Interviewer: Which surface of the target does the binder cover?

Designer: The target is biotin/acetyl-CoA-carboxylase ligase from Sebaldella, possibly just one domain of it. The binder, a nanobody, covers a strand and loop near the N-terminus, plus neighboring helix and loop residues. The structures here are computed, so every effect on binding is a prediction, not a measurement.

Interviewer: The target sequence is: MRIEHLELTDSTNEVLKRKRHKQEYDIVYADNQTASKGRRGNKWISDKGAALFSFLVKDNDYGEKTSLLVGYAVYKILDGILESDKLTFKWPNDIHYNGRKISGILIEKCEDFLIVGIGINVNNTDFGVYGETALSLKLITGKEYDVKNIIVKTVEETKQRLEKIAEEWEAVIDFLNEKHSLNNKLVENNQKEQYEVIKINYDGSLKVKKDGEKNYTDIYSDEIKGIKIKN

The starting nanobody is: EVQLVESGGGQVETGGSLRLSCQASGSVSSIYLMAWFRQRPGKEREFVATIFTKSGDATYGSSVKGRFTISRDNAKSTVYLQMNSLKPEDTAVYYCYAASTEGESWGQGTQVTVSS

Structure prediction before any mutation:
């Protein structure tokens, strides 16, 4: 693994896009990012102590399965530290602790590679406007962690899961469903459409029942914005 | 390789202004972002402002927003920090920073002292 560190950049995904000589599992991590590249276009909230990193995976035919597999890998790393039933997965790309976001994933295609961008709240404690919806390992446990070690372990876990995806895929989805915060919940998107969430399908889509209708439908991650539990 | 040279530091009274300059040399075409950081006495180094070399888009730290302006002169490969309404809390060593396709570079730092 080749590992590059920057004090500041726009985003670690963009750093990898600019590389002329890309190699699978090249890693870039940064202390600060000036702009956030999230699924909802949120401004970056700079905070020292976060694991802000990206790595390269060769493009593959797994489609959206790669994103969920990365989510599983991140979940396993955090679960090894926290060992808590409050740790949950939120389809398609978030990890939460007690309902507060601790990690997010953004995958972008670039040439013959997928760029896997991951943010994990490790030692950061100031979330600005997100102070009621975000959390970090340090705030949960009172301990500081080695950010670089978490980054390397997460990339290694992802690599191992991808190497065994054909034989492990259904078990991964079954596990994610067990830990999925949205299952059996009424949820609402940014357009105020309401769904009852049934499960994550083996193709990576979300099976839902719209607005009390009898028919099920499947939603793909690029078709919906801003899913949140309606309470 | 990118080299950065700061200038323009010095002493100024509260409410005054200073303009810092940072000239880049070497592989300047590889730079995609330039920034200023500062290290206040007894504090860790902190972000001040950044500017993207292509778009000219700028971002500011919360403690300096509205008082400081980052700008660039592409022809001279130079970035400026105009510091207005200076406060004693702005007393620090100011460092120029560049991110390029070859990695990062830092300047030597320039002292700014704001007296009461």
């Amino acid at each position: 693994m080749r590992i590059e560190h920057l004090e500041l950049t726009d985003s670690t995904n963009e750093v990898l896009k600019r590389k002329r000589h890309k190699q699978e599992y090249d890693i870039v991590y940064a202390d600060n990012q000036t702009a956030s590249k999230g699924r909802r276009g949120n401004k970056w909230i700079s905070d020292k102590g976060a694991a802000l990193f990206s790595f390269l995976v060769k493009d593959n035919d797994y489609g959206e399965k790669t994103s969920l597999l990365v989510g599983y890998a991140v979940y396993k790393i955090l679960d090894g530290i926290l060992e808590s039933d409050k740790l949950t997965f939120k389809w398609p790309n978030d990890i939460h602790y007690n309902g507060r976001k601790i990690s997010g994933i953004l995958i972008e295609k670039c040439e013959d590679f997928l760029i896997v961008g991951i943010g994990i709240n490790v030692n950061n404690t100031d979330f600005g406007v997100y102070g009621e919806t975000a959390l970090s390992l340090k705030l949960i446990t009172g301990k500081e962690y080695d950010v670089k070690n978490i980054i390397v372990k997460t990339v290694e876990e992802t690599k191992q899961r991808l190497e065994k995806i054909a034989e492990e895929w259904e078990a991964v989805i079954d596990f994610l469903n067990e830990k999925h915060s949205l299952n059996n919940k009424l949820v609402e998107n940014n357009q105020k459409e309401q769904y009852e969430v049934i499960k994550i399908n083996y193709d990576g889509s979300l099976k839902v029942k719209k607005d009390g209708e009898k028919n099920y439908t499947d939603i793909y991650s690029d078709e919906i914005k801003g899913i949140k539990i309606k309470n | 390789e990118v080299q950065l040279v700061e200038s323009g530091g010095g002493q100024v009274e509260t409410g005054g202004s200073l303009r810092l300059s940072c000239q880049a040399s070497g592989s300047v075409s590889s730079i995609y972002l330039m920034a200023w950081f500062r290290q206040r006495p007894g504090k860790e180094r902190e972000f001040v402002a950044t500017i993207f070399t292509k778009s000219g888009d700028a971002t500011y730290g919360s403690s300096v927003k509205g008082r400081f302006t980052i700008s660039r002169d592409n022809a001279k490969s130079t970035v400026y920090l105009q510091m207005n309404s200076l406060k004693p809390e702005d007393t620090a060593v100011y460092y120029c920073y560049a991110a390029s396709t070859e990695g990062e570079s830092w300047g030597q730092g320039t002292q700014v002292t704001v007296s009461s």

Numbering runs sequentially along each chain, with no antibody scheme. What touches what?

Designer: The target's strand ends at Leu6 and continues into a loop of Glu7, Leu8, Thr9 and Asp10. The nanobody meets this stretch with all three CDRs and with framework residues Phe37, Phe47 and Trp106. It also reaches the target's Arg18, Thr34 and Lys48.

Interviewer: Each substitution is in the nanobody, and each mutant is built on and compared with the best design so far. Give me a call on Tyr97Glu: keep, cut, or indifferent?

Designer: Cut; predicted binding is far worse. Tyr97, in CDR3, lies against the target's Glu7 and Leu8 and hydrogen-bonds to the Leu8 backbone. With glutamate, the model finds no reliable placement for the nanobody. Losing the ring probably matters, and a negative charge beside Glu7 may add to the cost.

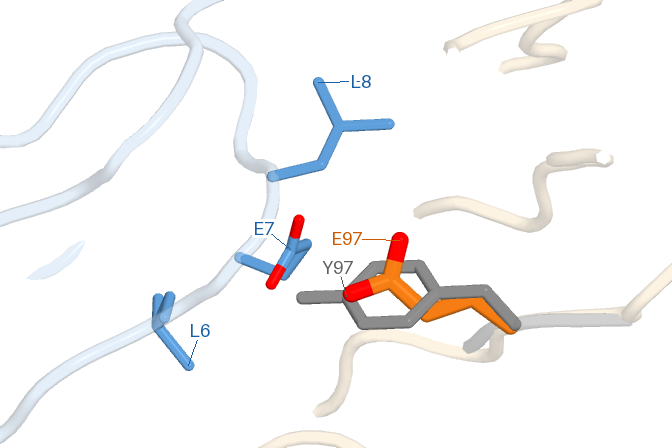
Tyr97Glu is overlaid on the earlier pose by target Leu6, Glu7 and Leu8, with the old side chain gray, the new one orange and target residues blue. Here and below, any dashes link polar atoms that lie close in one sampled model; a bond that most other predictions lack is treated as absent in the text.

Interviewer: Which direction does the affinity move with Ala99Val?

Designer: Upward, in the prediction, so this becomes the best design so far. In CDR3, alanine only grazes the target's Leu8, while valine rests against its Leu6, plausibly a better hydrophobic fit. Elsewhere, the nanobody's Thr50 meets Leu8 and its Ser62 bonds to the target's Trp44 backbone, while its Tyr32 loses a hydrogen bond to Thr9 and its Leu33 slips off Leu8.

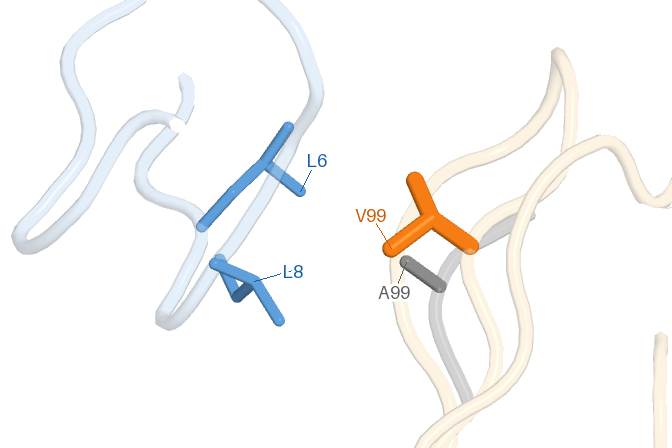
Ala99Val is shown with target Leu6 and Leu8.

Interviewer: Claim: the Ala35Leu mutant and the best design so far bind about equally. True or false?

Designer: False; the mutant is predicted to bind far worse. Ala35, in CDR1, just brushes the target's Leu8, and with leucine the docking becomes uncertain. I infer that there is too little room for a larger side chain. Alanine stays.

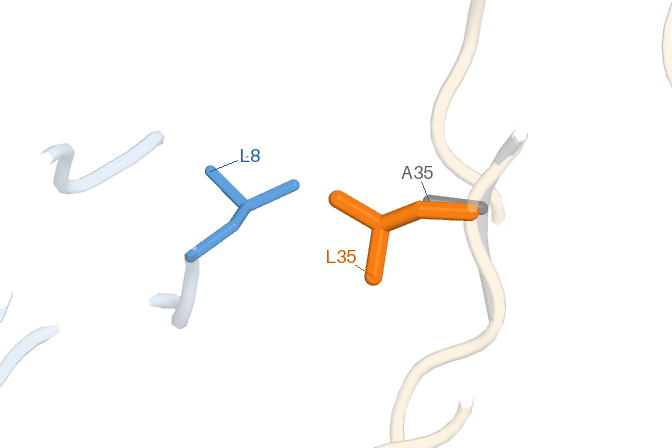
Ala35Leu is overlaid on the earlier pose by target Leu8.

Interviewer: So if I introduce Ser29Phe, does binding go down?

Designer: No, it is predicted to go up, and Phe29 carries forward. Neither residue at this CDR1 position holds a steady contact with the target, so the contacts don't explain the gain.

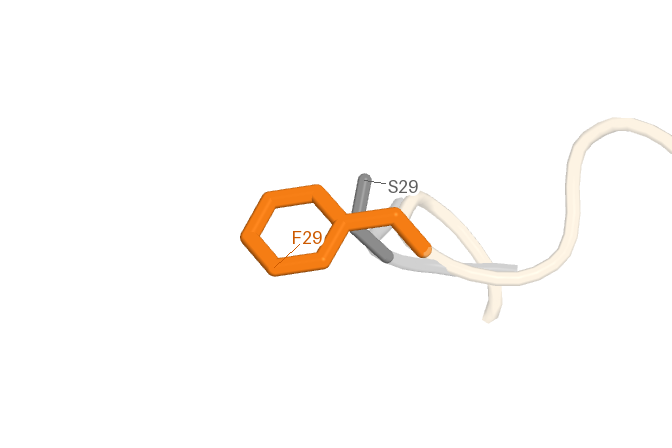
Ser29Phe is shown with no target residue close enough to draw.

Interviewer: What's your call on Phe52Leu?

Designer: Keep; modelled binding improves. In CDR2, phenylalanine presses against the target's Asp10, whereas leucine hardly reaches it. Perhaps a bulky ring is a poor neighbor for a carboxylate that favors water, though less contact alone doesn't explain a gain.

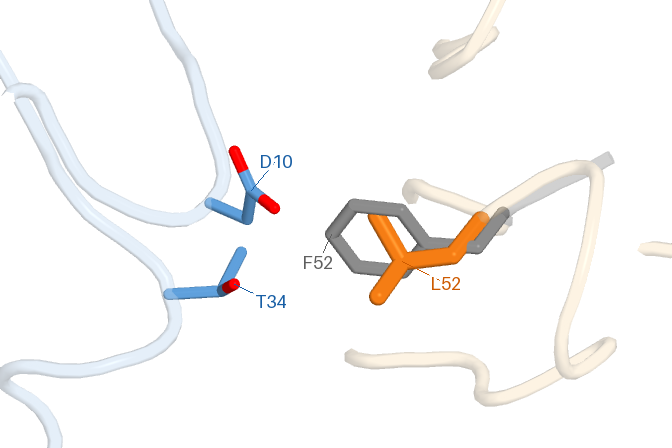
Phe52Leu is shown with target Asp10 and Thr34.

Interviewer: Which way does affinity move with Leu33Gly?

Designer: Sharply downward, as computed, so Leu33 stays. In the best design so far, this CDR1 leucine nestles against both Leu8 and Thr9 of the target. Glycine keeps neither contact, which likely leaves a gap where there was hydrophobic packing.

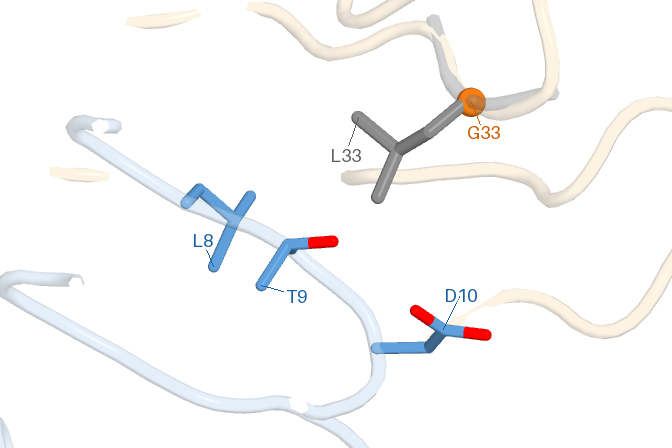
Leu33Gly is shown with target Leu8, Thr9 and Asp10.

Interviewer: Claim: a mutant with both Tyr32Arg and Thr59Ile binds about as well as the best design so far.

Designer: False; predicted binding is worse, and both are dropped. Tyr32, in CDR1, leans on the target's Arg18; arginine keeps that contact but brings two positive charges together. In CDR2, Thr59 touches the target's Trp44, and isoleucine adds Thr34. Other contacts come and go, with the nanobody's Val99 leaving Leu6. Repulsion is a plausible cause, but this mutant can't separate the substitutions.

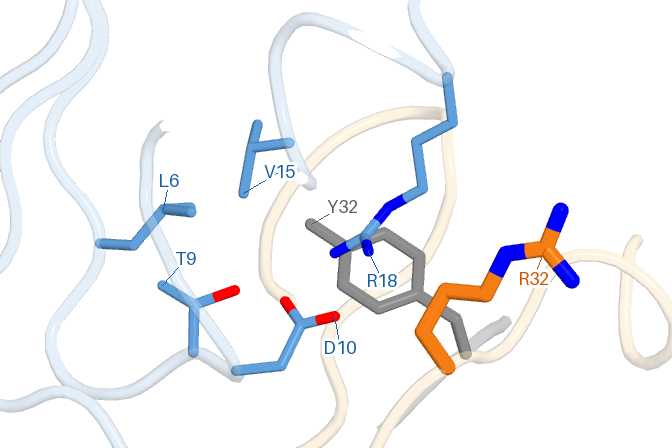
Tyr32Arg is shown with target Leu6, Thr9, Asp10, Val15 and Arg18.

Interviewer: If I introduce Leu52Lys, does binding go down?

Designer: No, it holds about steady in the model, and Leu52 stays. Leucine skims the target's Asp10; lysine skims Asp10 and Thr34 without forming a salt bridge. The nanobody's Tyr32 regains its bond to Thr9, to no net benefit. Position 52 seems to accept either non-aromatic chain in light contact.

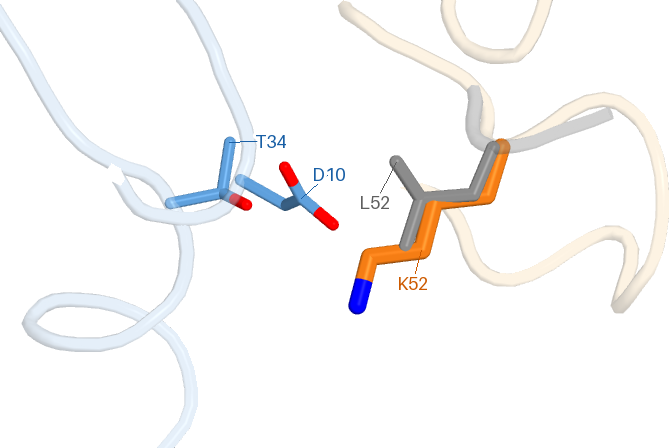
Leu52Lys is shown with target Asp10 and Thr34.

Interviewer: Keep, cut, or indifferent on Leu33Arg?

Designer: Cut; expected binding is far worse. Where leucine fits against the target's Leu8 and Thr9, arginine leaves no dependable model of the complex. Taken with glycine, this suggests the spot needs a moderately sized hydrophobic group, which a long, charged chain cannot replace.

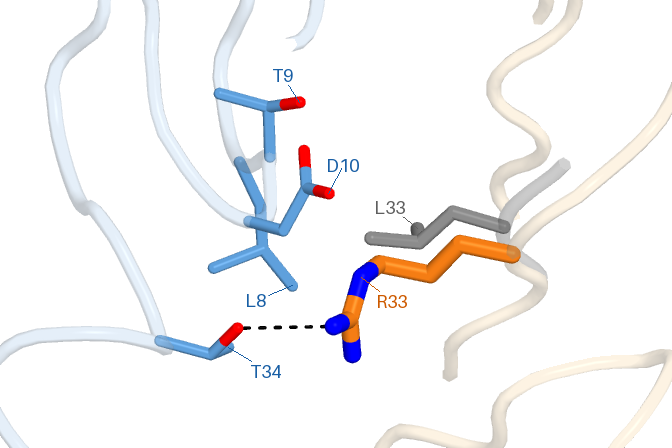
Leu33Arg is overlaid on the earlier pose by target Leu8, Thr9, Asp10 and Thr34.

Interviewer: Where does affinity go with Tyr97Gly?

Designer: Far downward, by prediction, so tyrosine stays. Tyr97 now hydrogen-bonds to the backbones of the target's Glu7 and Leu8 and lies against both. With glycine, the binding orientation is unresolved. Since glycine is uncharged, the simplest reading of both replacements is that the ring and hydroxyl themselves are needed.

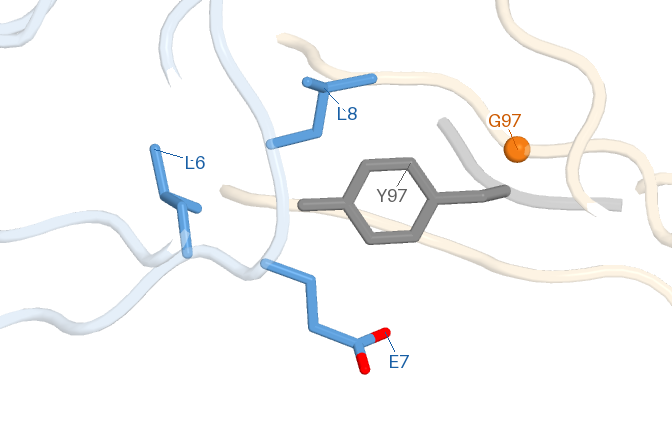
Tyr97Gly is overlaid on the earlier pose by target Leu6, Glu7 and Leu8.

Interviewer: True or false: combining Thr50Val and Glu104Asn leaves binding about the same.

Designer: False; the mutant is predicted to bind far worse, and neither is kept. In CDR2, valine retains threonine's contact with the target's Leu8 and adds Thr34. In CDR3, asparagine still touches the target's Leu6 but lacks glutamate's hydrogen bond to the Glu7 backbone. The nanobody's Phe37 also leaves Glu7, and its Ser62 loses the bond to Trp44. A looser hold on Glu7 could be responsible, but neither substitution is tested alone.

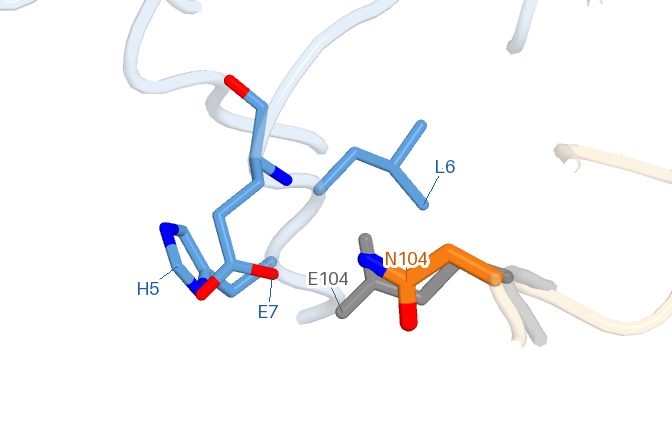
Glu104Asn is shown with target His5, Leu6 and Glu7.

Interviewer: So if I introduce Asp57Ser with Thr59Gln, does binding go down?

Designer: No, predicted binding rises, and both carry forward. Both lie in CDR2, where position 57 has no lasting target contact before or after. Thr59 touches only the target's Trp44, while the longer glutamine also reaches Thr34 and Lys37, hydrogen-bonding to the Thr34 backbone. The nanobody's Tyr32 now bonds to Thr9, and its Lys65 to the target's Asn42 backbone. Glutamine's reach and amide offer an explanation, but removing the aspartate's charge could contribute too.

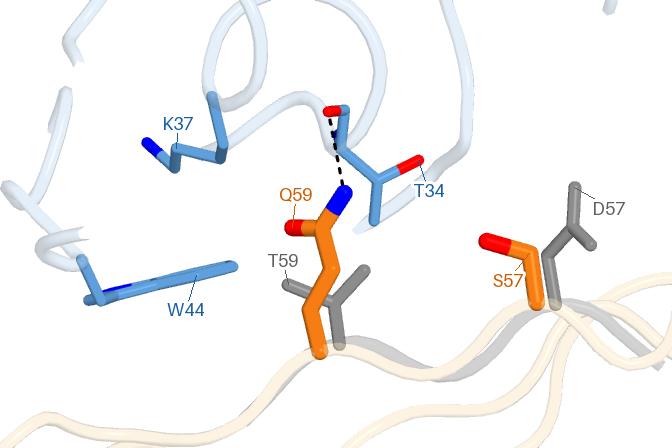
Thr59Gln and Asp57Ser are shown with target Thr34, Lys37 and Trp44.

Interviewer: Give me a call on Tyr32Arg alone.

Designer: Cut; computed binding worsens. Tyrosine here hydrogen-bonds to the target's Thr9 and rests on Asp10 and Arg18. Arginine keeps only Arg18, a like charge, and the nanobody's Val99 again loses Leu6. So this substitution is unfavorable by itself, probably through both repulsion and lost contacts.

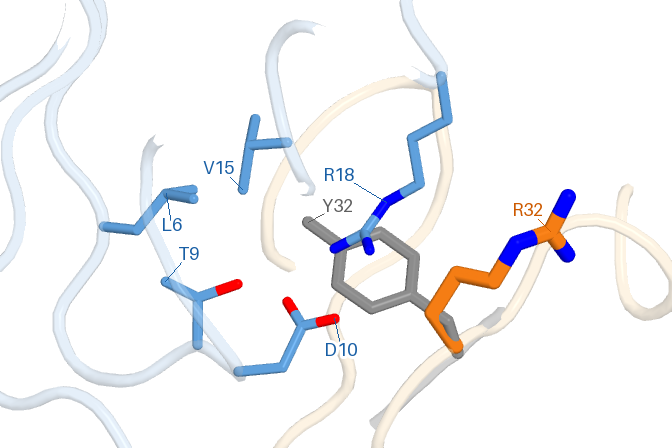
Tyr32Arg is shown with target Leu6, Thr9, Asp10, Val15 and Arg18.

Interviewer: Which direction does affinity move with Thr53Leu?

Designer: Nowhere much; the prediction stays about put, and Thr53 remains. Neither side chain at this CDR2 position engages the target consistently, so the added hydrophobic surface presumably goes unused.

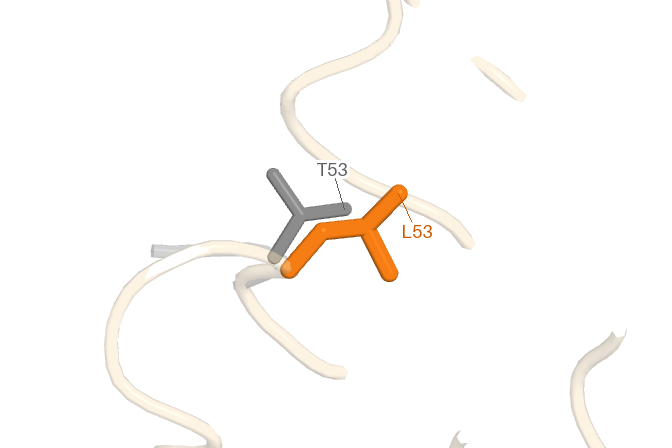
Thr53Leu is shown with no target residue close enough to draw.

Interviewer: Which design comes out best overall?

Designer: The one carrying Ser29Phe, Phe52Leu, Asp57Ser, Thr59Gln and Ala99Val. It is predicted to bind far better than the start, with a confidently modelled interface.

Its sequence is: EVQLVESGGGQVETGGSLRLSCQASGSVFSIYLMAWFRQRPGKEREFVATILTKSGSAQYGSSVKGRFTISRDNAKSTVYLQMNSLKPEDTAVYYCYAVSTEGESWGQGTQVTVSS

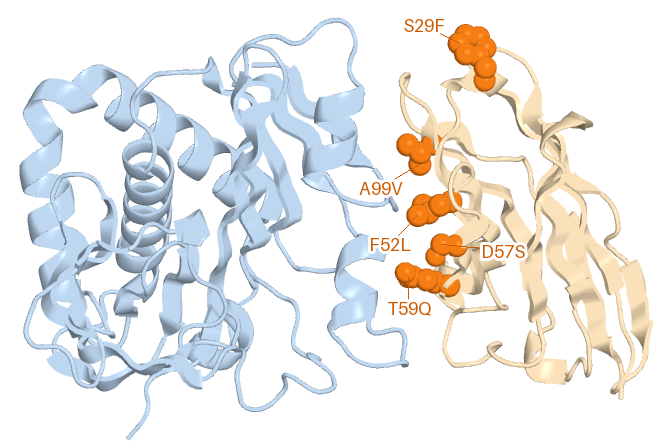
The whole final complex is shown with the target pale blue, the binder pale orange and side chains that differ from the start as orange spheres.

Interviewer: What does this target want from a binder?

Designer: The predictions favor a close hold on the target's Leu6 through Thr9. On the nanobody, that means tyrosine at 97 for packing and backbone hydrogen bonds, leucine at 33, a small residue at 35, and valine at 99 against Leu6. Phe37, Phe47, Thr50, Glu104 and Trp106 complete that surface, with Arg45 forming a salt bridge to the target's Glu7, though none is tested singly.

Around this core, they favor tyrosine at 32, leucine or lysine over phenylalanine at 52, and glutamine at 59 paired with serine at 57, plus phenylalanine at 29 for reasons the contacts don't reveal. They argue against glycine or the tested charged residues at 33 and 97, bulk at 35, changing Thr50 and Glu104 together to valine and asparagine, and a positive charge at 32 facing the target's Arg18.